The target is a helix-turn-helix protein from Planctomycetota, possibly a single domain of a larger chain.

Target sequence: MENSRRFSDQIRDAVNASGMSRYALCKAIGLNQGAMSRFMSGKGGMSLENLDRLAELLGLSIVTKPNDEGSE

Starting nanobody (VHH): QVQLVESGGGLVQAGGSLRLSCAASGFIDSIRAMYWYRQAPGKEREWVAAINTRSGVERYADSVKGRFTISRDNAKNTVYLQMNSLKPEDTAVYYCNVNAQLSPSPPQFYWGQGTQVTVSA

Here is the predicted structure of the unmutated complex.
Amino acid sequence: MENSRRFSDQIRDAVNASGMSRYALCKAIGLNQGAMSRFMSGKGGMSLENLDRLAELLGLSIVTKPNDEGSE
Amino acid sequence: QVQLVESGGGLVQAGGSLRLSCAASGFIDSIRAMYWYRQAPGKEREWVAAINTRSGVERYADSVKGRFTISRDNAKNTVYLQMNSLKPEDTAVYYCNVNAQLSPSPPQFYWGQGTQVTVSA
């Protein structure tokens, strides 16, 4: 299930699904390319400020999933 | 299920202006961001401009800043690209693209078929 992935992985998925190159994304939001590379490889985090800019550029929002399992 | 149709391309002299339109249909209320891209012959497609449908924030590639403006109509079903001070290097097929999300589904990206812009010296 796609929505069971970690939050950071969902952001990586959105970056990969966009039509923007990593270079264009970095230029658009003022993010260092090395920082983006480390984030995309899982070797580094992203500041909340940069995440805000990235999410705004990509049109992302946080949604809570309905509780679809009585399993808890 | 968003469909996009671009229009407004054509032949224009350097220094001139064109306005591109991209009409969206289908689940347009799910559109979160709208974009313009372009692809010149023999080159990779490149991002040109973006607008967030909630915040209204606009972003532009460096090559077009100050010359191009992205905007939306009041019905929010059409996005425009106003292109001023056009240069021959702006010659390309211009594509509309949107990010649409129907909660709880993942985001989906939809593309138009493109409209040709040719800028003569």
């Amino acid at each position: 299930m796609e929505n069971s992935r970690r939050f950071s992985d969902q952001i990586r998925d959105a970056v990969n699904a966009s039509g923007m190159s990593r270079y264009a994304l970095c230029k658009a939001i003022g993010l260092n390319q090395g920082a983006m590379s480390r984030f995309m490889s899982g070797k580094g985090g992203m500041s909340l400020e940069n995440l805000d800019r990235l999410a705004e550029l990509l049109g992302l929002s946080i949604v809570t999933k309905p509780n679809d399992e009585g399993s808890e | 299920q968003v469909q996009l149709v671009e229009s407004g391309g054509g032949l224009v002299q350097a220094g001139g202006s064109l306005r591109l339109s991209c009409a969206a249909s289908g689940f347009i209320d799910s559109i979160r961001a709208m974009y313009w891209y372009r692809q010149a012959p023999g080159k990779e497609r490149e991002w040109v401009a973006a607008i967030n449908t909630r915040s209204g924030v606009e972003r532009y590639a460096d090559s077009v800043k100050g010359r191009f403006t992205i905007s939306r109509d009041n019905a929010k079903n059409t996005v425009y690209l106003q292109m001023n001070s056009l240069k021959p290097e702006d010659t390309a097929v211009y594509y509309c693209n949107v990010n649409a999300q129907l909660s709880p589904s993942p985001p989906q990206f939809y593309w138009g078929q493109g409209t040709q812009v040719t800028v003569s010296a």

With each chain numbered sequentially, the site joins two stretches of the target. One runs from helical Ala14 and Ala17, through the Ser18–Gly19–Met20 loop, to helical Ala24, Lys27 and Ala28. The other is a helix ending in Glu56, Leu57 and Leu58, followed by loop residues Gly59 and Leu60. All structures and binding effects here are computed, not measured.

At the start, the binder's Tyr35, Asn52 and Asn99 hydrogen bond to the backbone of that helix end. Its framework residues Tyr37, Trp47 and Trp111, together with Phe109 of CDR3, cover the other stretch, and its Asp62 forms a salt bridge with target Lys27. This design is the baseline until a variant improves on it.

The first variant changes Ser103 to Glu in CDR3 and is predicted to bind about as well as the baseline. Serine only grazes target Val63, whereas the longer glutamate rests against it. The extra contact lies outside the main site and seems to be worth little, so Ser103 stays.

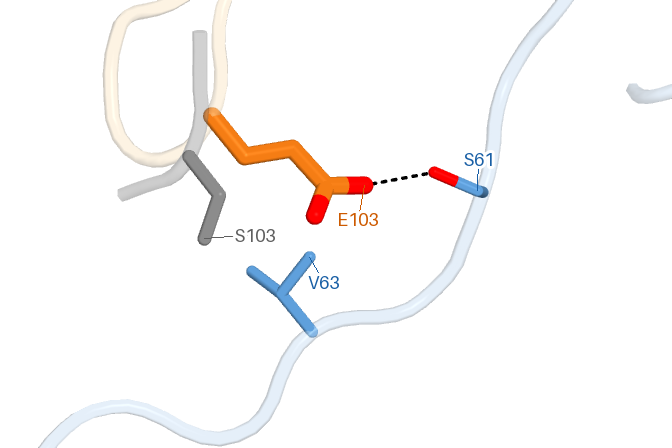
Ser103 to Glu beside target Ser61 and Val63, with the old side chain in gray, the new in orange and target residues in blue. Only one of the repeated predictions is pictured each time, with dashes for its possible hydrogen bonds; the text counts only contacts that most of the models share.

Changing Arg59 to Thr in CDR2 leaves predicted binding essentially unchanged. Both side chains lie against target Leu57, which suggests that this baseline needs neither arginine's length nor its charge. The change is not kept.

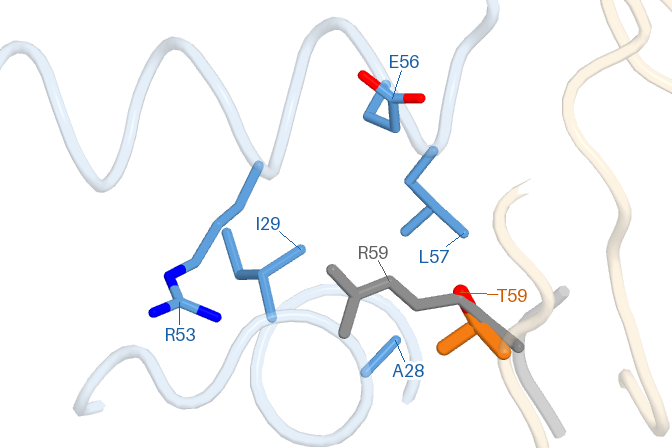
Arg59 to Thr, with target Ala28, Ile29, Arg53, Glu56 and Leu57.

A variant combining Ser55 to Asn in CDR2 with Ser103 to Gln is expected to be neither a stronger nor a weaker binder. Asparagine preserves the hydrogen bond to target Glu56, and glutamine settles against target Val63. Binder Trp47 also reaches target Ala24, and binder Arg59 gains a salt bridge to Glu56. These additions bring no evident benefit, and the baseline stands.

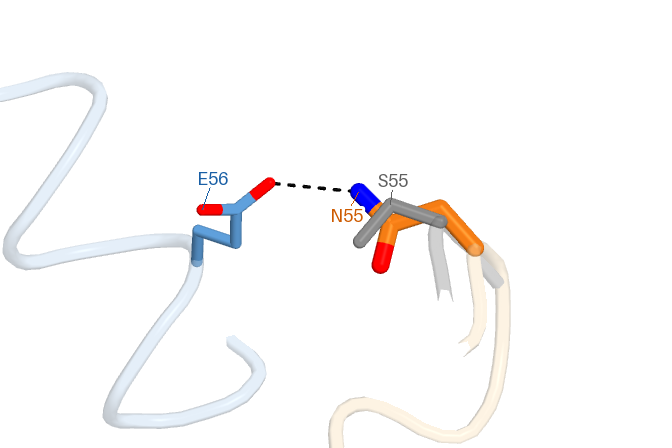
Ser55 to Asn beside target Glu56.

With Tyr35 to Arg in CDR1, the nanobody is predicted to bind worse. The tyrosine hydrogen bonds to the backbone of target Leu57 and Leu58, while the arginine variant cannot be placed reliably. Arginine can donate hydrogen bonds too, but a flexible, charged chain is probably a poor substitute for a hydroxyl held on a rigid ring.

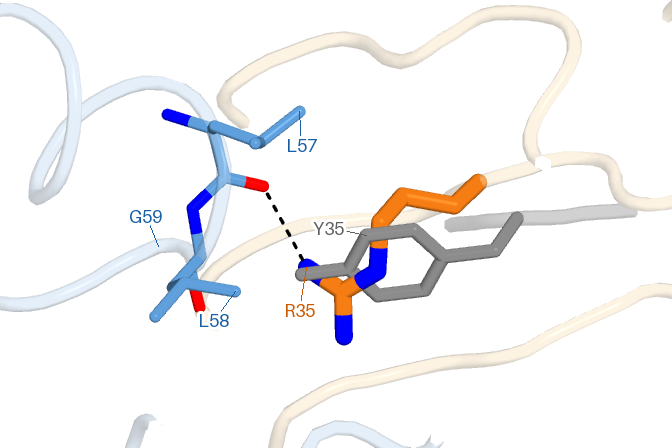
Tyr35 to Arg, with target Leu57, Leu58 and Gly59.

Pro106 to Gly and Phe109 to Leu, both in CDR3, are together expected to give a weaker binder. The proline has no lasting contact, and the phenylalanine lies across target Ala17 and Ser18. The new complex is too uncertain to interpret. A looser loop, the loss of the aromatic ring, or both could be responsible.

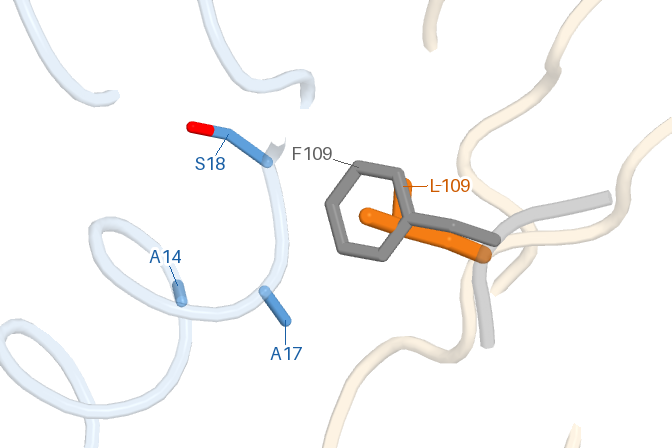
Phe109 to Leu, with target Ala14, Ala17 and Ser18.

The CDR2 variant Asn52 to Asp is predicted to bind worse. Asparagine sits against target Glu56 and hydrogen bonds to its backbone. No dependable arrangement emerges for aspartate, but the chemistry suggests a reason: it has nearly the same shape, yet lacks the amide donor and puts a negative charge beside a glutamate.

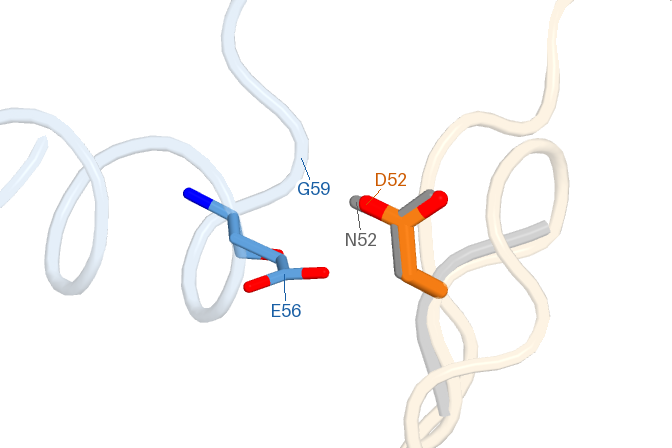
Asn52 to Asp, laid onto the earlier design's pose, with target Glu56 and Gly59.

Phe109 to Asn, made alone, is expected to yield a weaker binder. A small polar amide replaces the ring covering target Ala17 and Ser18, and the binding geometry becomes uncertain. Here the loss belongs to position 109 itself, which apparently needs a broad, largely nonpolar face.

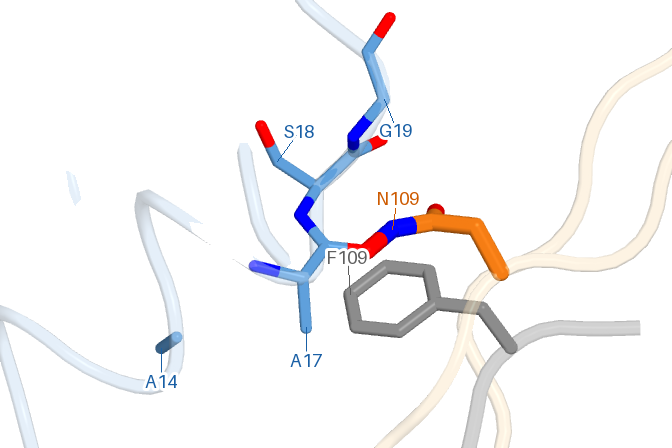
Phe109 to Asn, with target Ala14, Ala17, Ser18 and Gly19.

Next is Arg32 to Ser in CDR1, and this variant is predicted to bind far better. Arginine merely leans on target Gly59, whereas serine keeps that contact and hydrogen bonds to the glycine's backbone. Glycine leaves its main chain accessible, which plausibly suits a short hydroxyl side chain. The salt bridge from binder Arg59 to target Glu56 also appears, though it came earlier without evident benefit. The Ser32 variant becomes the baseline.

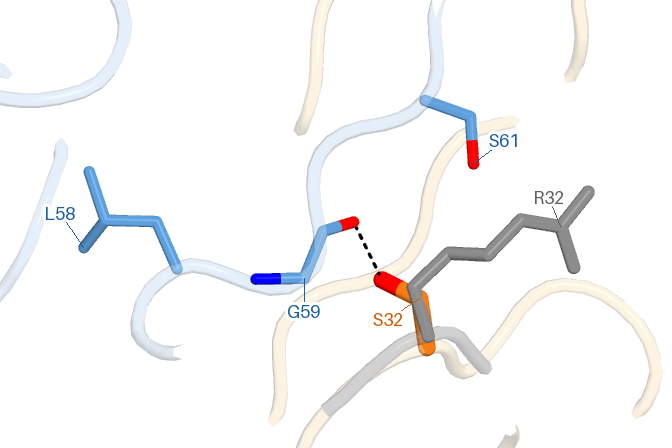
Arg32 to Ser, with target Leu58, Gly59 and Ser61.

Against this baseline, Ala50 to Ile in CDR2 is predicted to bind far worse. Alanine just brushes target Leu57, and with isoleucine the nanobody finds no well-defined position. The light contact probably does not mean spare room, and a branched side chain may crowd the helix or neighboring binder residues.

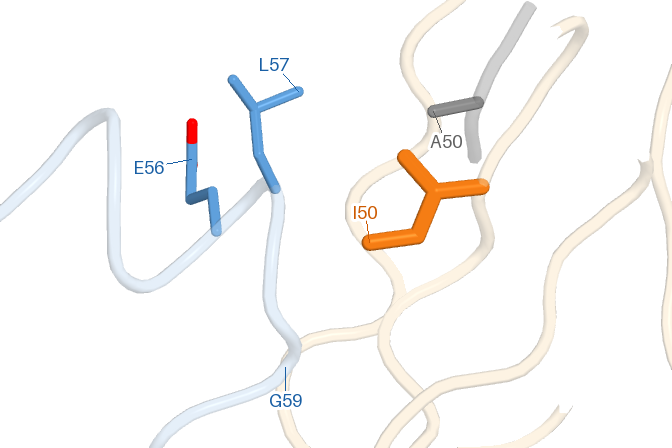
Ala50 to Ile, with target Glu56, Leu57 and Gly59.

Pairing Asn52 to Lys in CDR2 with Asn99 to Trp in CDR3 is expected to make a far weaker binder. The asparagines hydrogen bond to the target backbone at Glu56 and Leu58, respectively. Their larger replacements probably cannot reproduce that close geometry, but there is no trustworthy complex to inspect and no way to divide the blame.

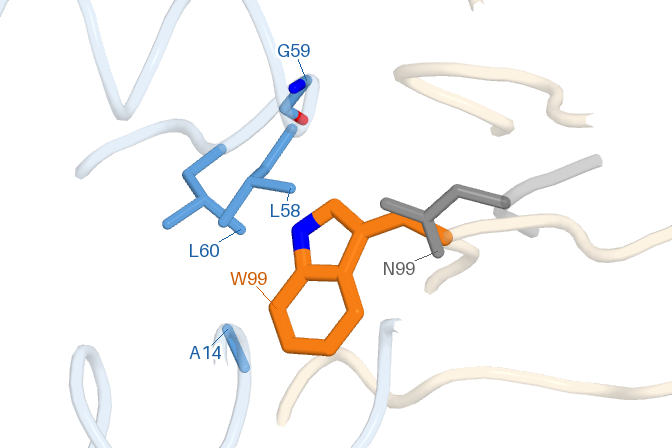
Asn99 to Trp, with target Ala14, Leu58, Gly59 and Leu60.

When CDR3 carries both Pro107 to Val and Phe109 to Val, the design is predicted to bind far worse. Locally the partners are the same, with Val107 meeting target Leu60 and Val109 meeting Ala17 and Ser18. Elsewhere, binder Tyr37 gains a hydrogen bond to the backbone of target Gly19, but Tyr35 loses its bond to target Leu58, and the salt bridges to target Glu56 and Lys27 disappear. The two changes may shift how the whole nanobody sits.

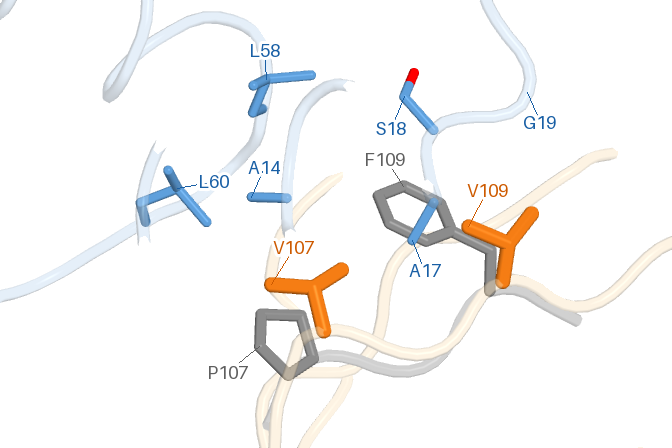
Pro107 to Val and Phe109 to Val, with target Ala14, Ala17, Ser18, Gly19, Leu58 and Leu60.

Phe109 to Tyr leaves predicted binding about level with the baseline. Tyrosine covers target Ala17 and Ser18 as phenylalanine does, although binder Trp111 loses touch with target Gly19. Set beside the other replacements at 109, this suggests that the aromatic ring is the useful feature. Phe109 is retained.

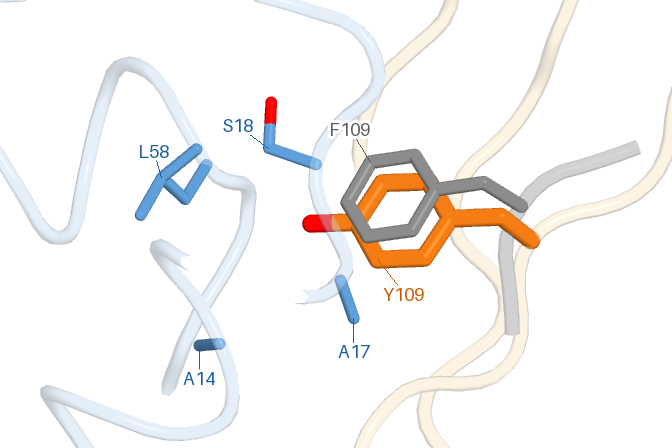
Phe109 to Tyr, with target Ala14, Ala17, Ser18 and Leu58.

The Asn99 to Tyr variant is expected to be a far weaker binder. It gives up the amide that bonds to the backbone of target Leu58, and its placement is unreliable. Tyrosine's hydroxyl lies much farther from the main chain, so the likely problem is size and reach, as it may also be for tryptophan here.

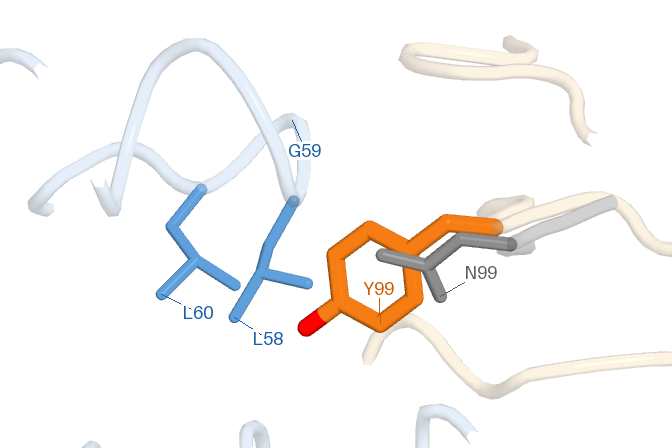
Asn99 to Tyr, with target Leu58, Gly59 and Leu60.

Changing Arg59 to Trp gives a design that is predicted to bind better. The salt bridge to target Glu56 goes, but the indole spreads over target Ala28, Glu56 and Leu57, and binder Tyr35 gains contact with target Met20. Since threonine made little difference on the earlier baseline, the benefit probably comes from a broad ring spanning both helices more than from removing the charge. Trp59 joins Ser32 in the baseline.

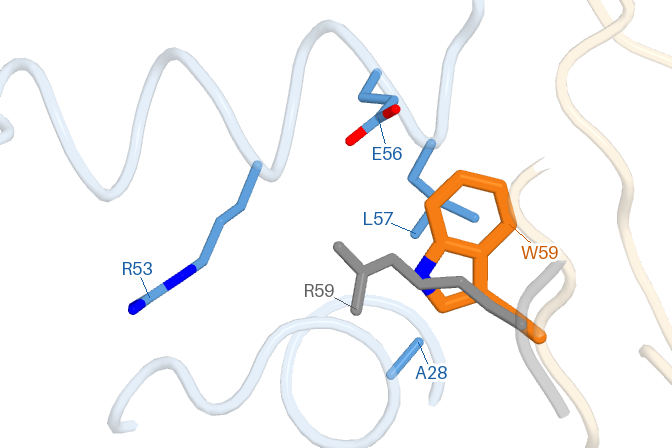
Arg59 to Trp, with target Ala28, Arg53, Glu56 and Leu57.

With Arg54 to Ser in CDR2 and Pro104 to Gly in CDR3, the nanobody is predicted to bind better. The arginine skims target Gly59, Leu60 and Ser61, and the proline rests on target Lys65. Neither replacement holds a steady contact, and binder Pro107 also leaves target Leu60. The contacts therefore do not explain the gain, and neither change can be credited alone. Both enter the baseline.

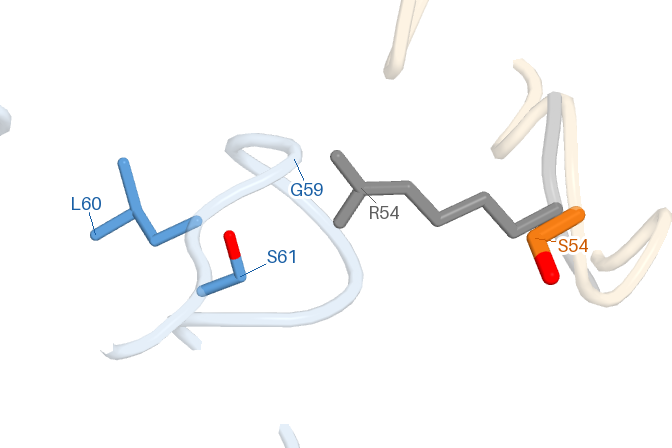
Arg54 to Ser, with target Gly59, Leu60 and Ser61.

Tyr35 to His is expected to produce a far weaker binder. Histidine touches target Leu57 and keeps the hydrogen bond to its backbone, but loses tyrosine's bond to Leu58 and its contact with Met20. Binder Ala33 and Phe109 now meet target Leu58, binder Tyr37 bonds to the backbone of target Ser18, and binder Trp111 parts from target Gly19. The shorter ring seems unable to link the two halves of the site, and the change is dropped.

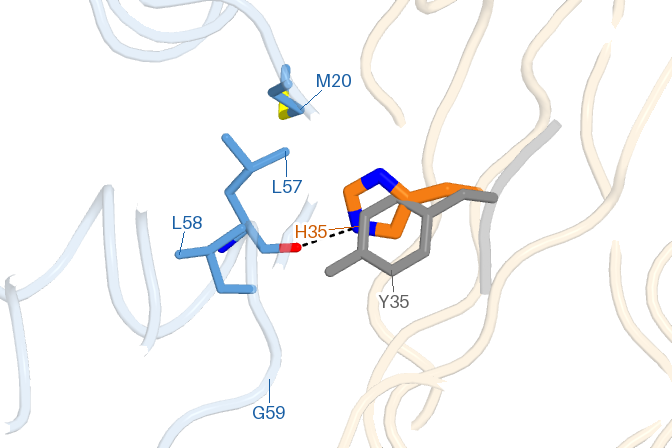
Tyr35 to His, with target Met20, Leu57, Leu58 and Gly59.

The best design overall carries Arg32 to Ser, Arg54 to Ser, Arg59 to Trp and Pro104 to Gly. It is predicted to bind far better than the starting nanobody, and its interface is modelled with confidence.

Final sequence: QVQLVESGGGLVQAGGSLRLSCAASGFIDSISAMYWYRQAPGKEREWVAAINTSSGVEWYADSVKGRFTISRDNAKNTVYLQMNSLKPEDTAVYYCNVNAQLSGSPPQFYWGQGTQVTVSA

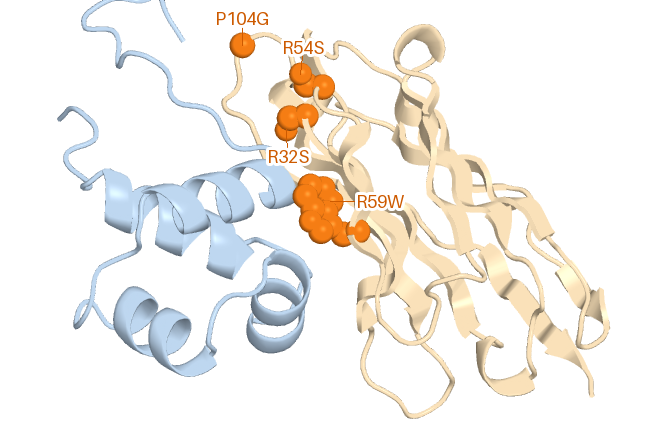
The whole final complex, with the target in pale blue, the binder in pale orange and side chains that differ from the start as orange spheres.

The predictions favor a binder that hydrogen bonds to the target's backbone from Glu56 to Gly59 with side chains of just the necessary reach. On this nanobody, that means serine at 32, tyrosine at 35 and asparagine at 52 and 99. They also favor aromatic surfaces alongside: tryptophan at 59 across target Ala28, Glu56 and Leu57, and phenylalanine or tyrosine at 109 over target Ala17 and Ser18. Serine or asparagine at 55 can hydrogen bond to target Glu56.

The binder's Tyr37, Trp47 and Trp111 around target Gly19 and Met20, its Val57 against target Glu56 and its Asp62 opposite target Lys27 complete the modelled interface, although no variant tests them. Peripheral contacts look dispensable, since adding them at binder position 103 makes little difference and small residues at 54 and 104 are favored as a pair.

The predictions argue against bulk at binder positions 50 and 99, charge at 52, arginine or histidine at 35, and nonaromatic residues at 109, with the caution that some of this evidence comes from paired changes.